The target is a DUF4258 domain-containing protein from Cyanophyceae.

Target sequence: MPIDFPYILTNHARKRIMQRGISLDWIVRVLENPDHEEADAEDPELFKAWGYIPESGDRVVCVVYNETTDPWRIVTAYFDRAPWDR

Starting nanobody, numbered sequentially along the chain: QVQLVESGGGLVQAGGSLRLSCAASRRIFRRRPMAWFRQAPGKEREFVAKIGRILGSTTYGDSVKGRFTISRDNAEYLVYLQMDSLKPEDTAVYYCAALKRGSRGKSAEDAYYWGQGTQVTVSS

Predicted starting complex, target first:
């Protein structure tokens, strides 16, 4: 693909995310058009973005990222419950 | 301080083209999806188009699909709306908007910042 991953992502974080079965394309998709986003409650430099991933059986992925760098840095991502349903 | 500034509006004949521009601060442009809305006299603001903050993915209102193109210039922090095949029904004040983070982005309630608007008049 001609488009590079548009965020900072360490090799360690990448491996952990992929071990959870989360595609890097899903991370970009969630950050581009999140269904919900909020500041992290404990770290003011972090934000959390959630989005549905239809090809995962409509599970929700939460992406945790730091927006104080350019490009943004992906801290982690995981499957999560939708915060707008709770 | 002014958050968003539209320009490029004017009078154009039906079938013509016009390009609108919206200048935004780096902080807004970098962190928020951007959109165009329009308001004809006596009507509510109507979603026209939006563009995503990272990849520039686009979404259009049904009435403008195939005729309008939204785009962004990341170096100059500009959003454009190229309007082709204009109709008298496109006559409106066009507003640039920066959308709330984590919104679906097609309603005026999803806008966090608004520009002042630029008039587009399409004569028959």
């Amino acid at each position: 693909m001609p488009i590079d991953f548009p965020y900072i992502l360490t090799n360690h974080a990448r491996k952990r995310i992929m071990q959870r079965g989360i595609s890097l394309d899903w991370i970009v998709r969630v950050l581009e058009n999140p269904d919900h986003e909020e500041a992290d409650a404990e770290d003011p430099e972090l934000f959390k973005a959630w989005g549905y991933i239809p090809e995962s059986g409509d599970r929700v992925v939460c992406v945790v990222y730091n927006e104080t760098t350019d490009p943004w840095r992906i801290v982690t991502a995981y499957f999560d419950r939708a915060p707008w349903d709770r | 301080q002014v958050q968003l500034v539209e320009s490029g509006g004017g009078l154009v004949q039906a079938g013509g083209s016009l390009r609108l521009s919206c200048a935004a601060s780096r902080r807004i442009f970098r962190r928020r999806p951007m959109a165009w809305f329009r308001q004809a006299p006596g009507k509510e603001r109507e979603f026209v188009a939006k563009i995503g903050r990272i990849l520039g993915s686009t979404t259009y209102g049904d009435s403008v699909k195939g005729r309008f193109t939204i785009s962004r210039d990341n170096a100059e922090y500009l959003v454009y709306l190229q309007m082709d095949s204009l109709k008298p029904e496109d006559t409106a004040v066009y507003y640039c908007a920066a959308l709330k983070r984590g919104s679906r982005g097609k309603s005026a309630e999803d806008a966090y910042y608004w520009g002042q608007g630029t008039q587009v008049t399409v004569s028959s």

All structures and changes in binding described here are predictions, not measurements.

Round 1 changes the binder's P to N at position 33, in CDR1, where the proline makes no steady contact with the target. Predicted affinity increases, and the variant becomes the current lead. The asparagine hydrogen-bonds to the target's N33 and E32 backbone, probably helping because its amide supplies a donor that proline lacks. Nearby contacts also shift, with binder R53 gaining a hydrogen bond to target Y7 and losing its salt bridge to E37.

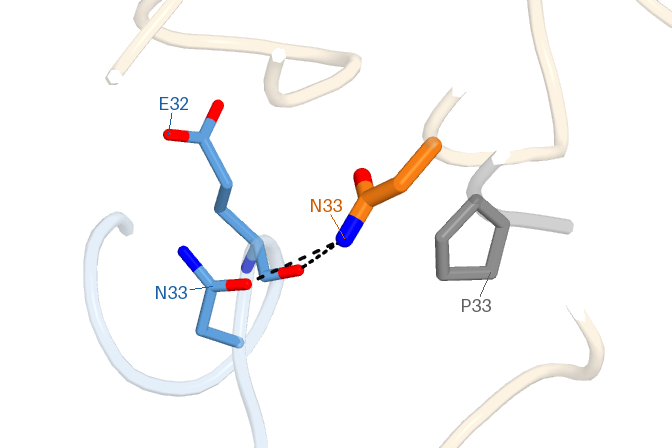
P to N at position 33 beside target E32 and N33, with the old side chain gray, the new one orange and target residues blue. Dashes in these pictures mark polar contacts in a single prediction; some don't hold up in repeat predictions, and the text doesn't count them.

Round 2 makes two CDR2 edits, R to K at position 53 and L to G at position 55. The arginine bonds to the target's Y7, L31, E32 and E67, while the leucine packs against P2, V28 and E32. The pair ranks far worse, and no reliable binding pose emerges. Lysine keeps the charge but has fewer hydrogen-bond donors, and glycine removes the packing side chain, so either could be responsible.

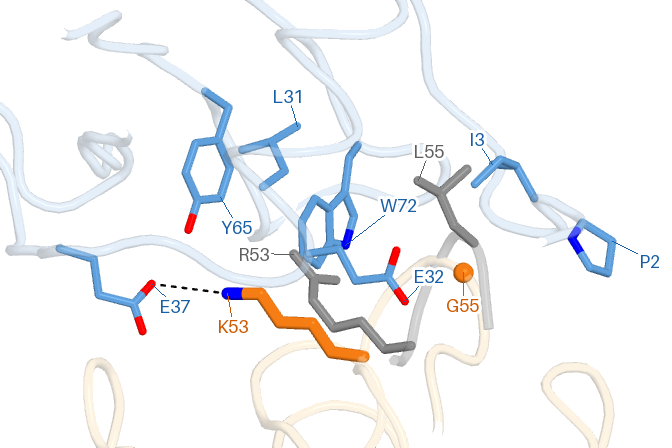
R to K at position 53 and L to G at position 55, near target P2, L31, E32 and E37.

Round 3 combines S to G at position 57 with G to S at position 102. The serine hydrogen-bonds to target E32 and N33, and the glycine, in CDR3, grazes P34, D35 and E37. The modelled interaction gets much weaker, leaving the binder's placement uncertain. Losing the hydroxyl at 57 may matter, as may crowding at 102.

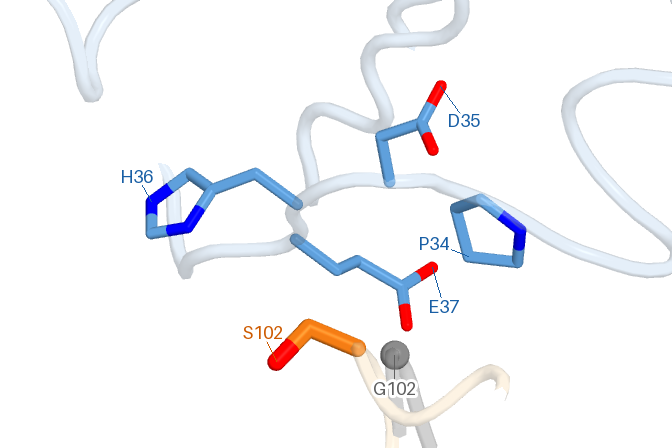
G to S at position 102, with target P34, D35, H36 and E37.

Round 4 brings R to D at position 30, S to D at position 57 and R to K at position 101. In the current lead, R30 rests against target W72, S57 bonds to E32 and N33, and R101 forms salt bridges with E37 and E67 and a hydrogen bond with Y65. The set is predicted to be strongly deleterious and yields no dependable pose. Repulsion between the added aspartates and this acidic surface is a plausible cause, though the lysine may contribute.

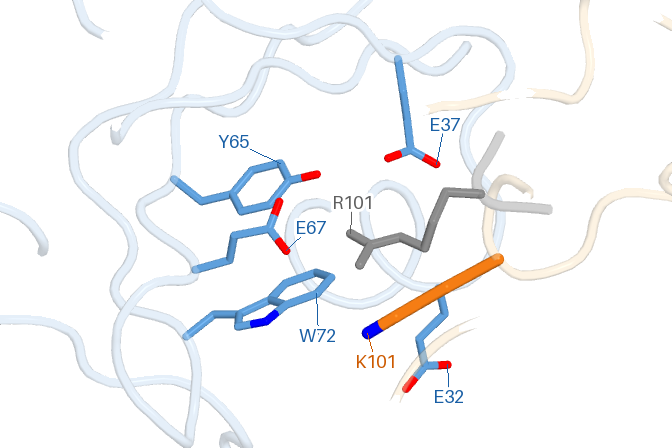
R to K at position 101, with target E37, Y65 and E67.

In round 5, the edits are I to N at position 54 and G to H at position 56. The isoleucine lies against the target's F5, V28, L31 and E32, and both binder residues hydrogen-bond to E32 through their backbones. Predicted affinity decreases sharply, and the complex cannot be modelled with confidence. Asparagine is a poor match for a mostly hydrophobic patch, and histidine may distort the loop around E32.

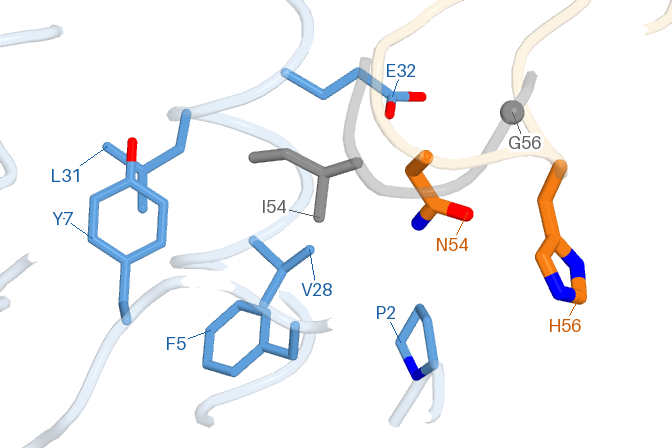
I to N at position 54 and G to H at position 56, overlaid on the earlier pose near target F5, V28, L31 and E32.

Round 6 changes L to I at position 55, R to H at position 104 and G to D at position 105. The leucine contacts target P2, V28 and E32, the arginine only brushes D35, and the glycine has no lasting partner. This variant ranks better and takes over as the current lead. I55 keeps the V28 and E32 contacts, H104 skims P34 and D35, and D105 touches nothing steadily. The contacts do not explain the gain.

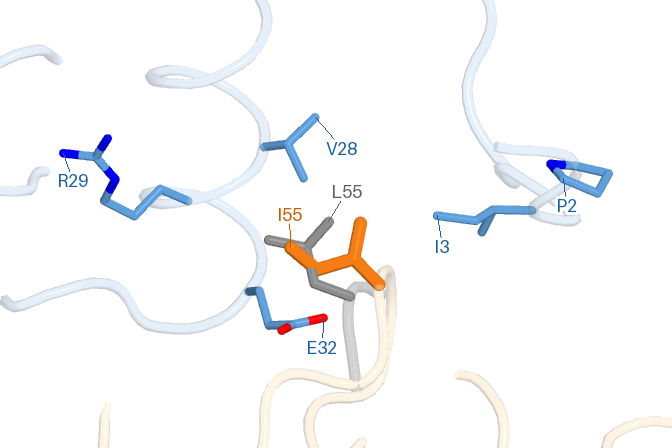
L to I at position 55, with target P2, V28 and E32.

Round 7 introduces R to Y at position 31, R to L at position 53 and I to V at position 54. R31 pairs with target E67 and leans on W72, R53 bonds to Y7, L31, E32 and E67, and I54 packs against F5, Y7, L31 and E32. The result is far inferior by the score, with no trustworthy pose. Removing both positive charges beside E67 is a likely cost, although the valine could share the blame.

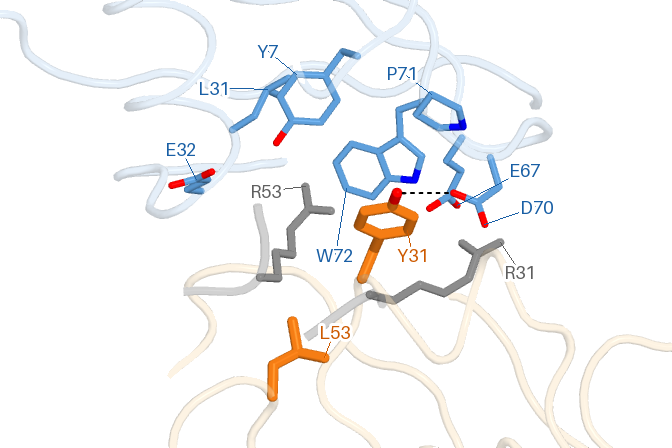
R to Y at position 31 and R to L at position 53, with target Y7, E32, E67 and W72.

Round 8 pairs N to R at position 33 with I to V at position 54. The asparagine bonds to the target's N33 and E32 backbone, and the isoleucine covers F5, Y7, L31 and E32. The modelled interaction gets weaker. R33 still reaches target N33 but loses the bond to E32, while the smaller V54 packs only against P6 and Y7. Either loss could account for the decline.

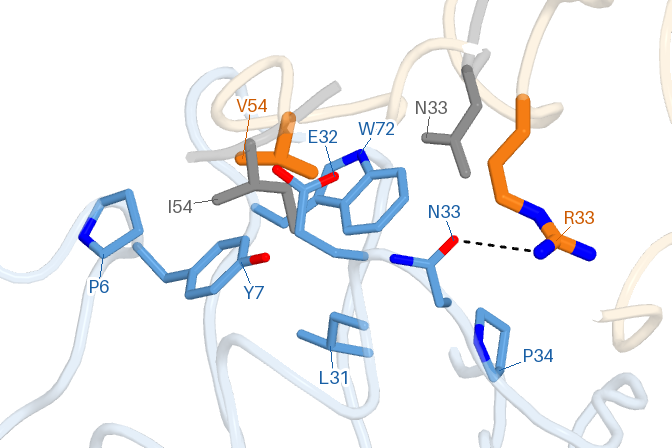
N to R at position 33 and I to V at position 54, with target P6, Y7, E32 and N33.

Round 9 tries I to P at position 55 and G to Q at position 102. The isoleucine sits against target V28 and E32, with a backbone hydrogen bond to E32, and the glycine lightly contacts P34, D35 and E37. The variant ranks much worse and has no convincing pose. Proline lacks the backbone NH that such a bond needs, and glutamine may not fit at 102.

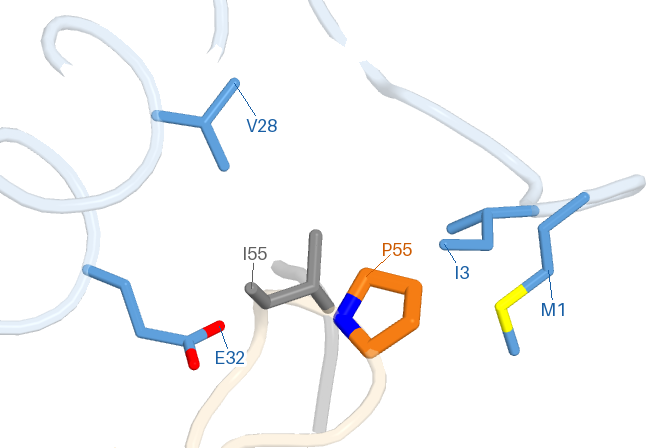
I to P at position 55, overlaid on the earlier pose near target V28 and E32.

Round 10 changes I to S at position 55 and G to L at position 56. Both original residues bond to target E32 through the backbone, and the isoleucine also covers V28. Predicted affinity decreases steeply, with the binding mode unresolved. Serine offers little hydrophobic surface, and leucine may strain a turn that suits glycine.

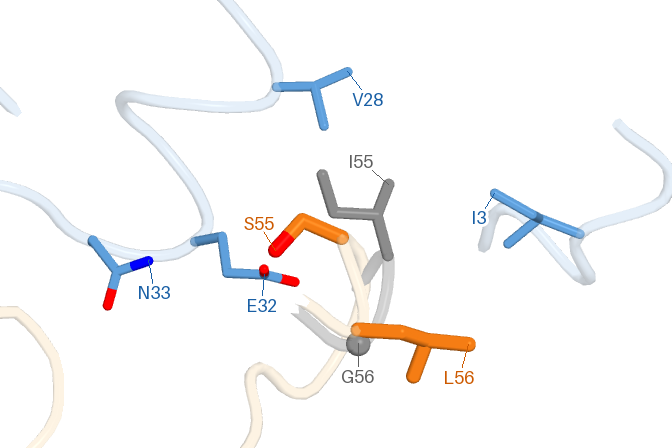
I to S at position 55 and G to L at position 56, overlaid on the earlier pose near target V28, E32 and N33.

Round 11 makes a single edit, R to K at position 30, where the arginine lies against target W72. It is predicted to be deleterious. The lysine makes only glancing contact with the tryptophan. Since the charge is unchanged, arginine's flat guanidinium group probably suits the aromatic ring better.

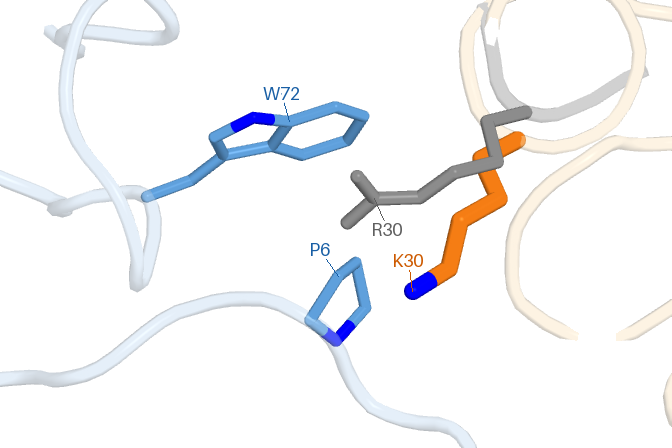
R to K at position 30, with target P6 and W72.

Round 12 combines R to S at position 30, K to Q at position 50 and I to Q at position 55. The old residues respectively rest on target W72, brush N33, and pack against V28 and E32. The modelled interaction gets far weaker, and no pose is reliable. Lost positive charge and poorer packing at W72 and V28 are all possible causes.

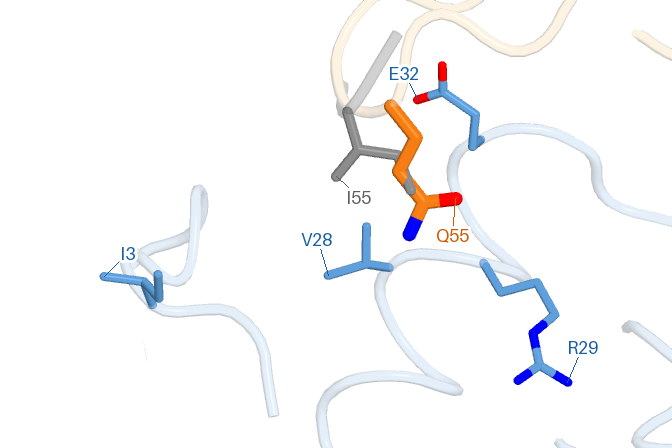
I to Q at position 55, with target I3, V28, R29 and E32.

Round 13 changes N to P at position 33, restoring the starting residue in place of the asparagine that bonds to target E32 and N33. The variant ranks far worse. Proline again finds no steady partner, and contacts elsewhere rearrange, with binder I54 leaving target Y7. Together with round 1, this suggests that the asparagine's hydrogen bonds help seat the binder.

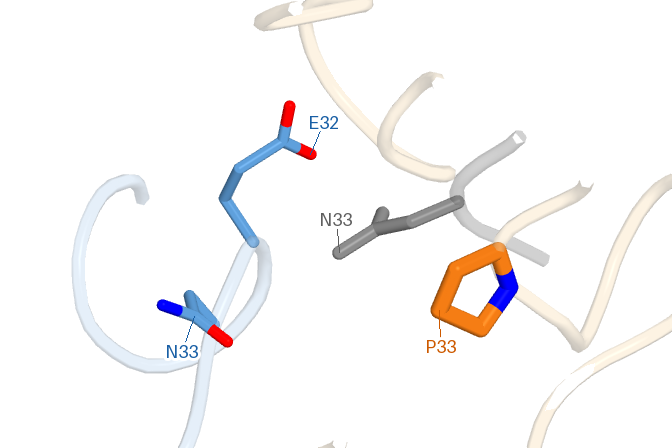
N to P at position 33, with target E32 and N33.

Round 14 makes the edits R to I at position 30 and G to N at position 56. The arginine contacts target W72, and the glycine's backbone bonds to E32. The combination is predicted to be highly deleterious, and the binder cannot be placed with confidence. The cause may be the missing guanidinium, a side chain disturbing the CDR2 turn, or both.

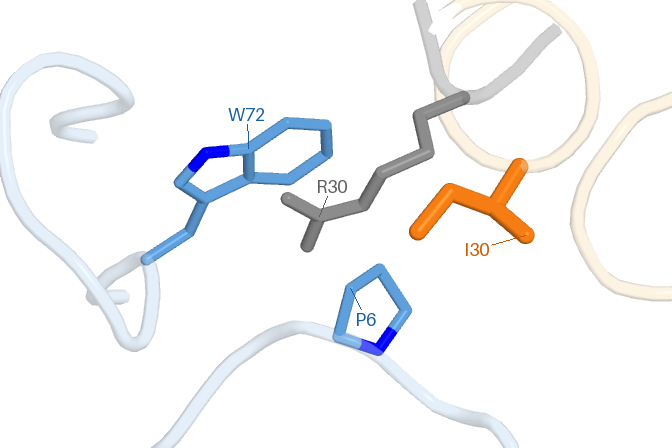
R to I at position 30, with target P6 and W72.

Round 15 changes I to L at position 54 and S to G at position 103. The isoleucine packs against target F5, Y7, L31 and E32, while the serine has no steady contact. Predicted affinity increases, making this the current lead. L54 meets P6, L31 and W72, and G103 forms backbone-to-backbone hydrogen bonds with P34 and D35. Binder R30 also gains a salt bridge to target D70, and binder K50 a hydrogen bond to target N33. Glycine's flexibility may let CDR3 settle closer, or leucine may fit the patch better.

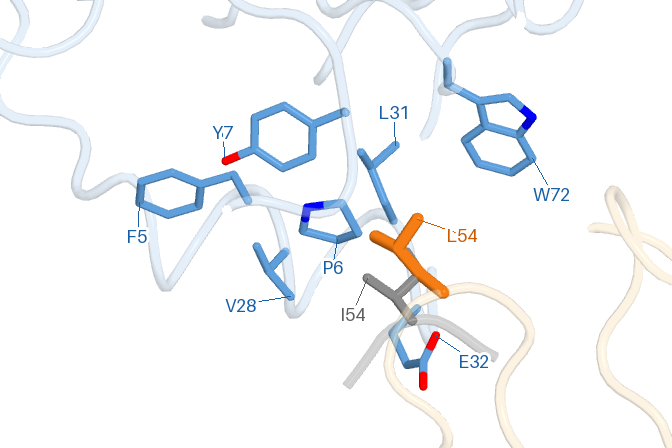
I to L at position 54, with target P6, Y7, L31 and W72.

Round 16 brings R to T at position 31 and K to R at position 106. At this stage R31 packs against target E67 without a salt bridge, and K106 has no stable partner. The variant is superior by the score and becomes the current lead. T31 keeps the E67 packing and R106 makes no steady contact, so the contacts leave the improvement unexplained.

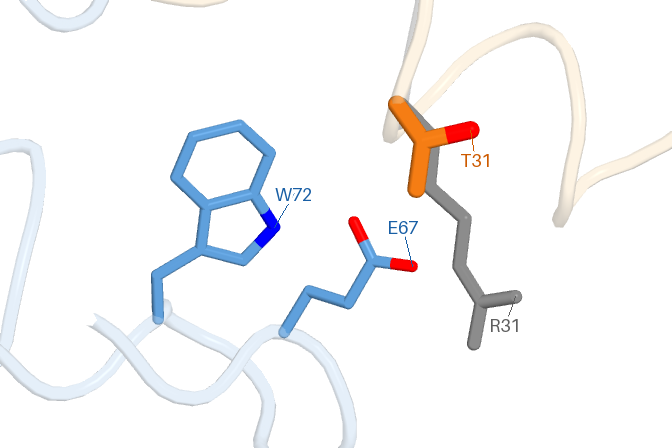
R to T at position 31, with target E67 and W72.

The round 16 design is the best overall. It carries the edits from rounds 1, 6, 15 and 16, ranks far better than the start, and has a confidently predicted interface.

Final sequence: QVQLVESGGGLVQAGGSLRLSCAASRRIFRTRNMAWFRQAPGKEREFVAKIGRLIGSTTYGDSVKGRFTISRDNAEYLVYLQMDSLKPEDTAVYYCAALKRGGHDRSAEDAYYWGQGTQVTVSS

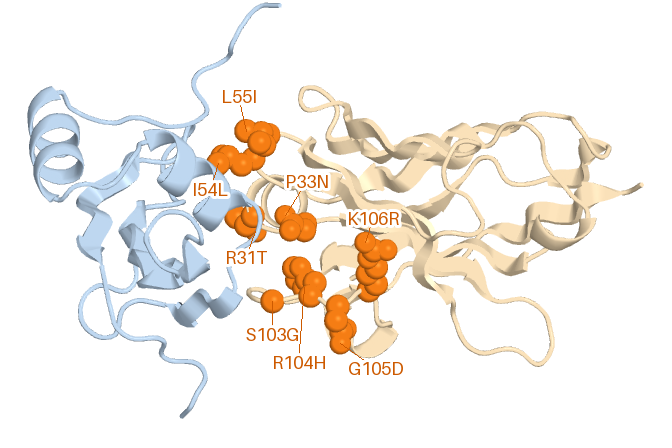
The whole final complex, with the target pale blue, the binder pale orange and side chains that differ from the start as orange spheres.

The predictions favor a binder that wraps the target's helical E32 in backbone hydrogen bonds from positions 53 to 57, supported by the S57 hydroxyl and by asparagine at 33. They favor aliphatic side chains on the neighboring hydrophobic patch, with leucine at 54 against target P6, V28, L31 and W72, and isoleucine at 55 against V28. Arginines suit the acidic residues: binder R26 and R30 pair with target D70, R53 with E37, and R101 with E37 and E67. Position 31 can do without a charge, and glycine at 103 lies against the backbone of target P34 and D35.

The clearest things to avoid are proline at 33 and lysine at 30, each of which lowers predicted affinity on its own. The predictions also disfavor replacing R53, S57 or R101, placing polar or smaller residues at 54 or 55, and adding side chains at G56 or G102, though that evidence comes only from combined edits.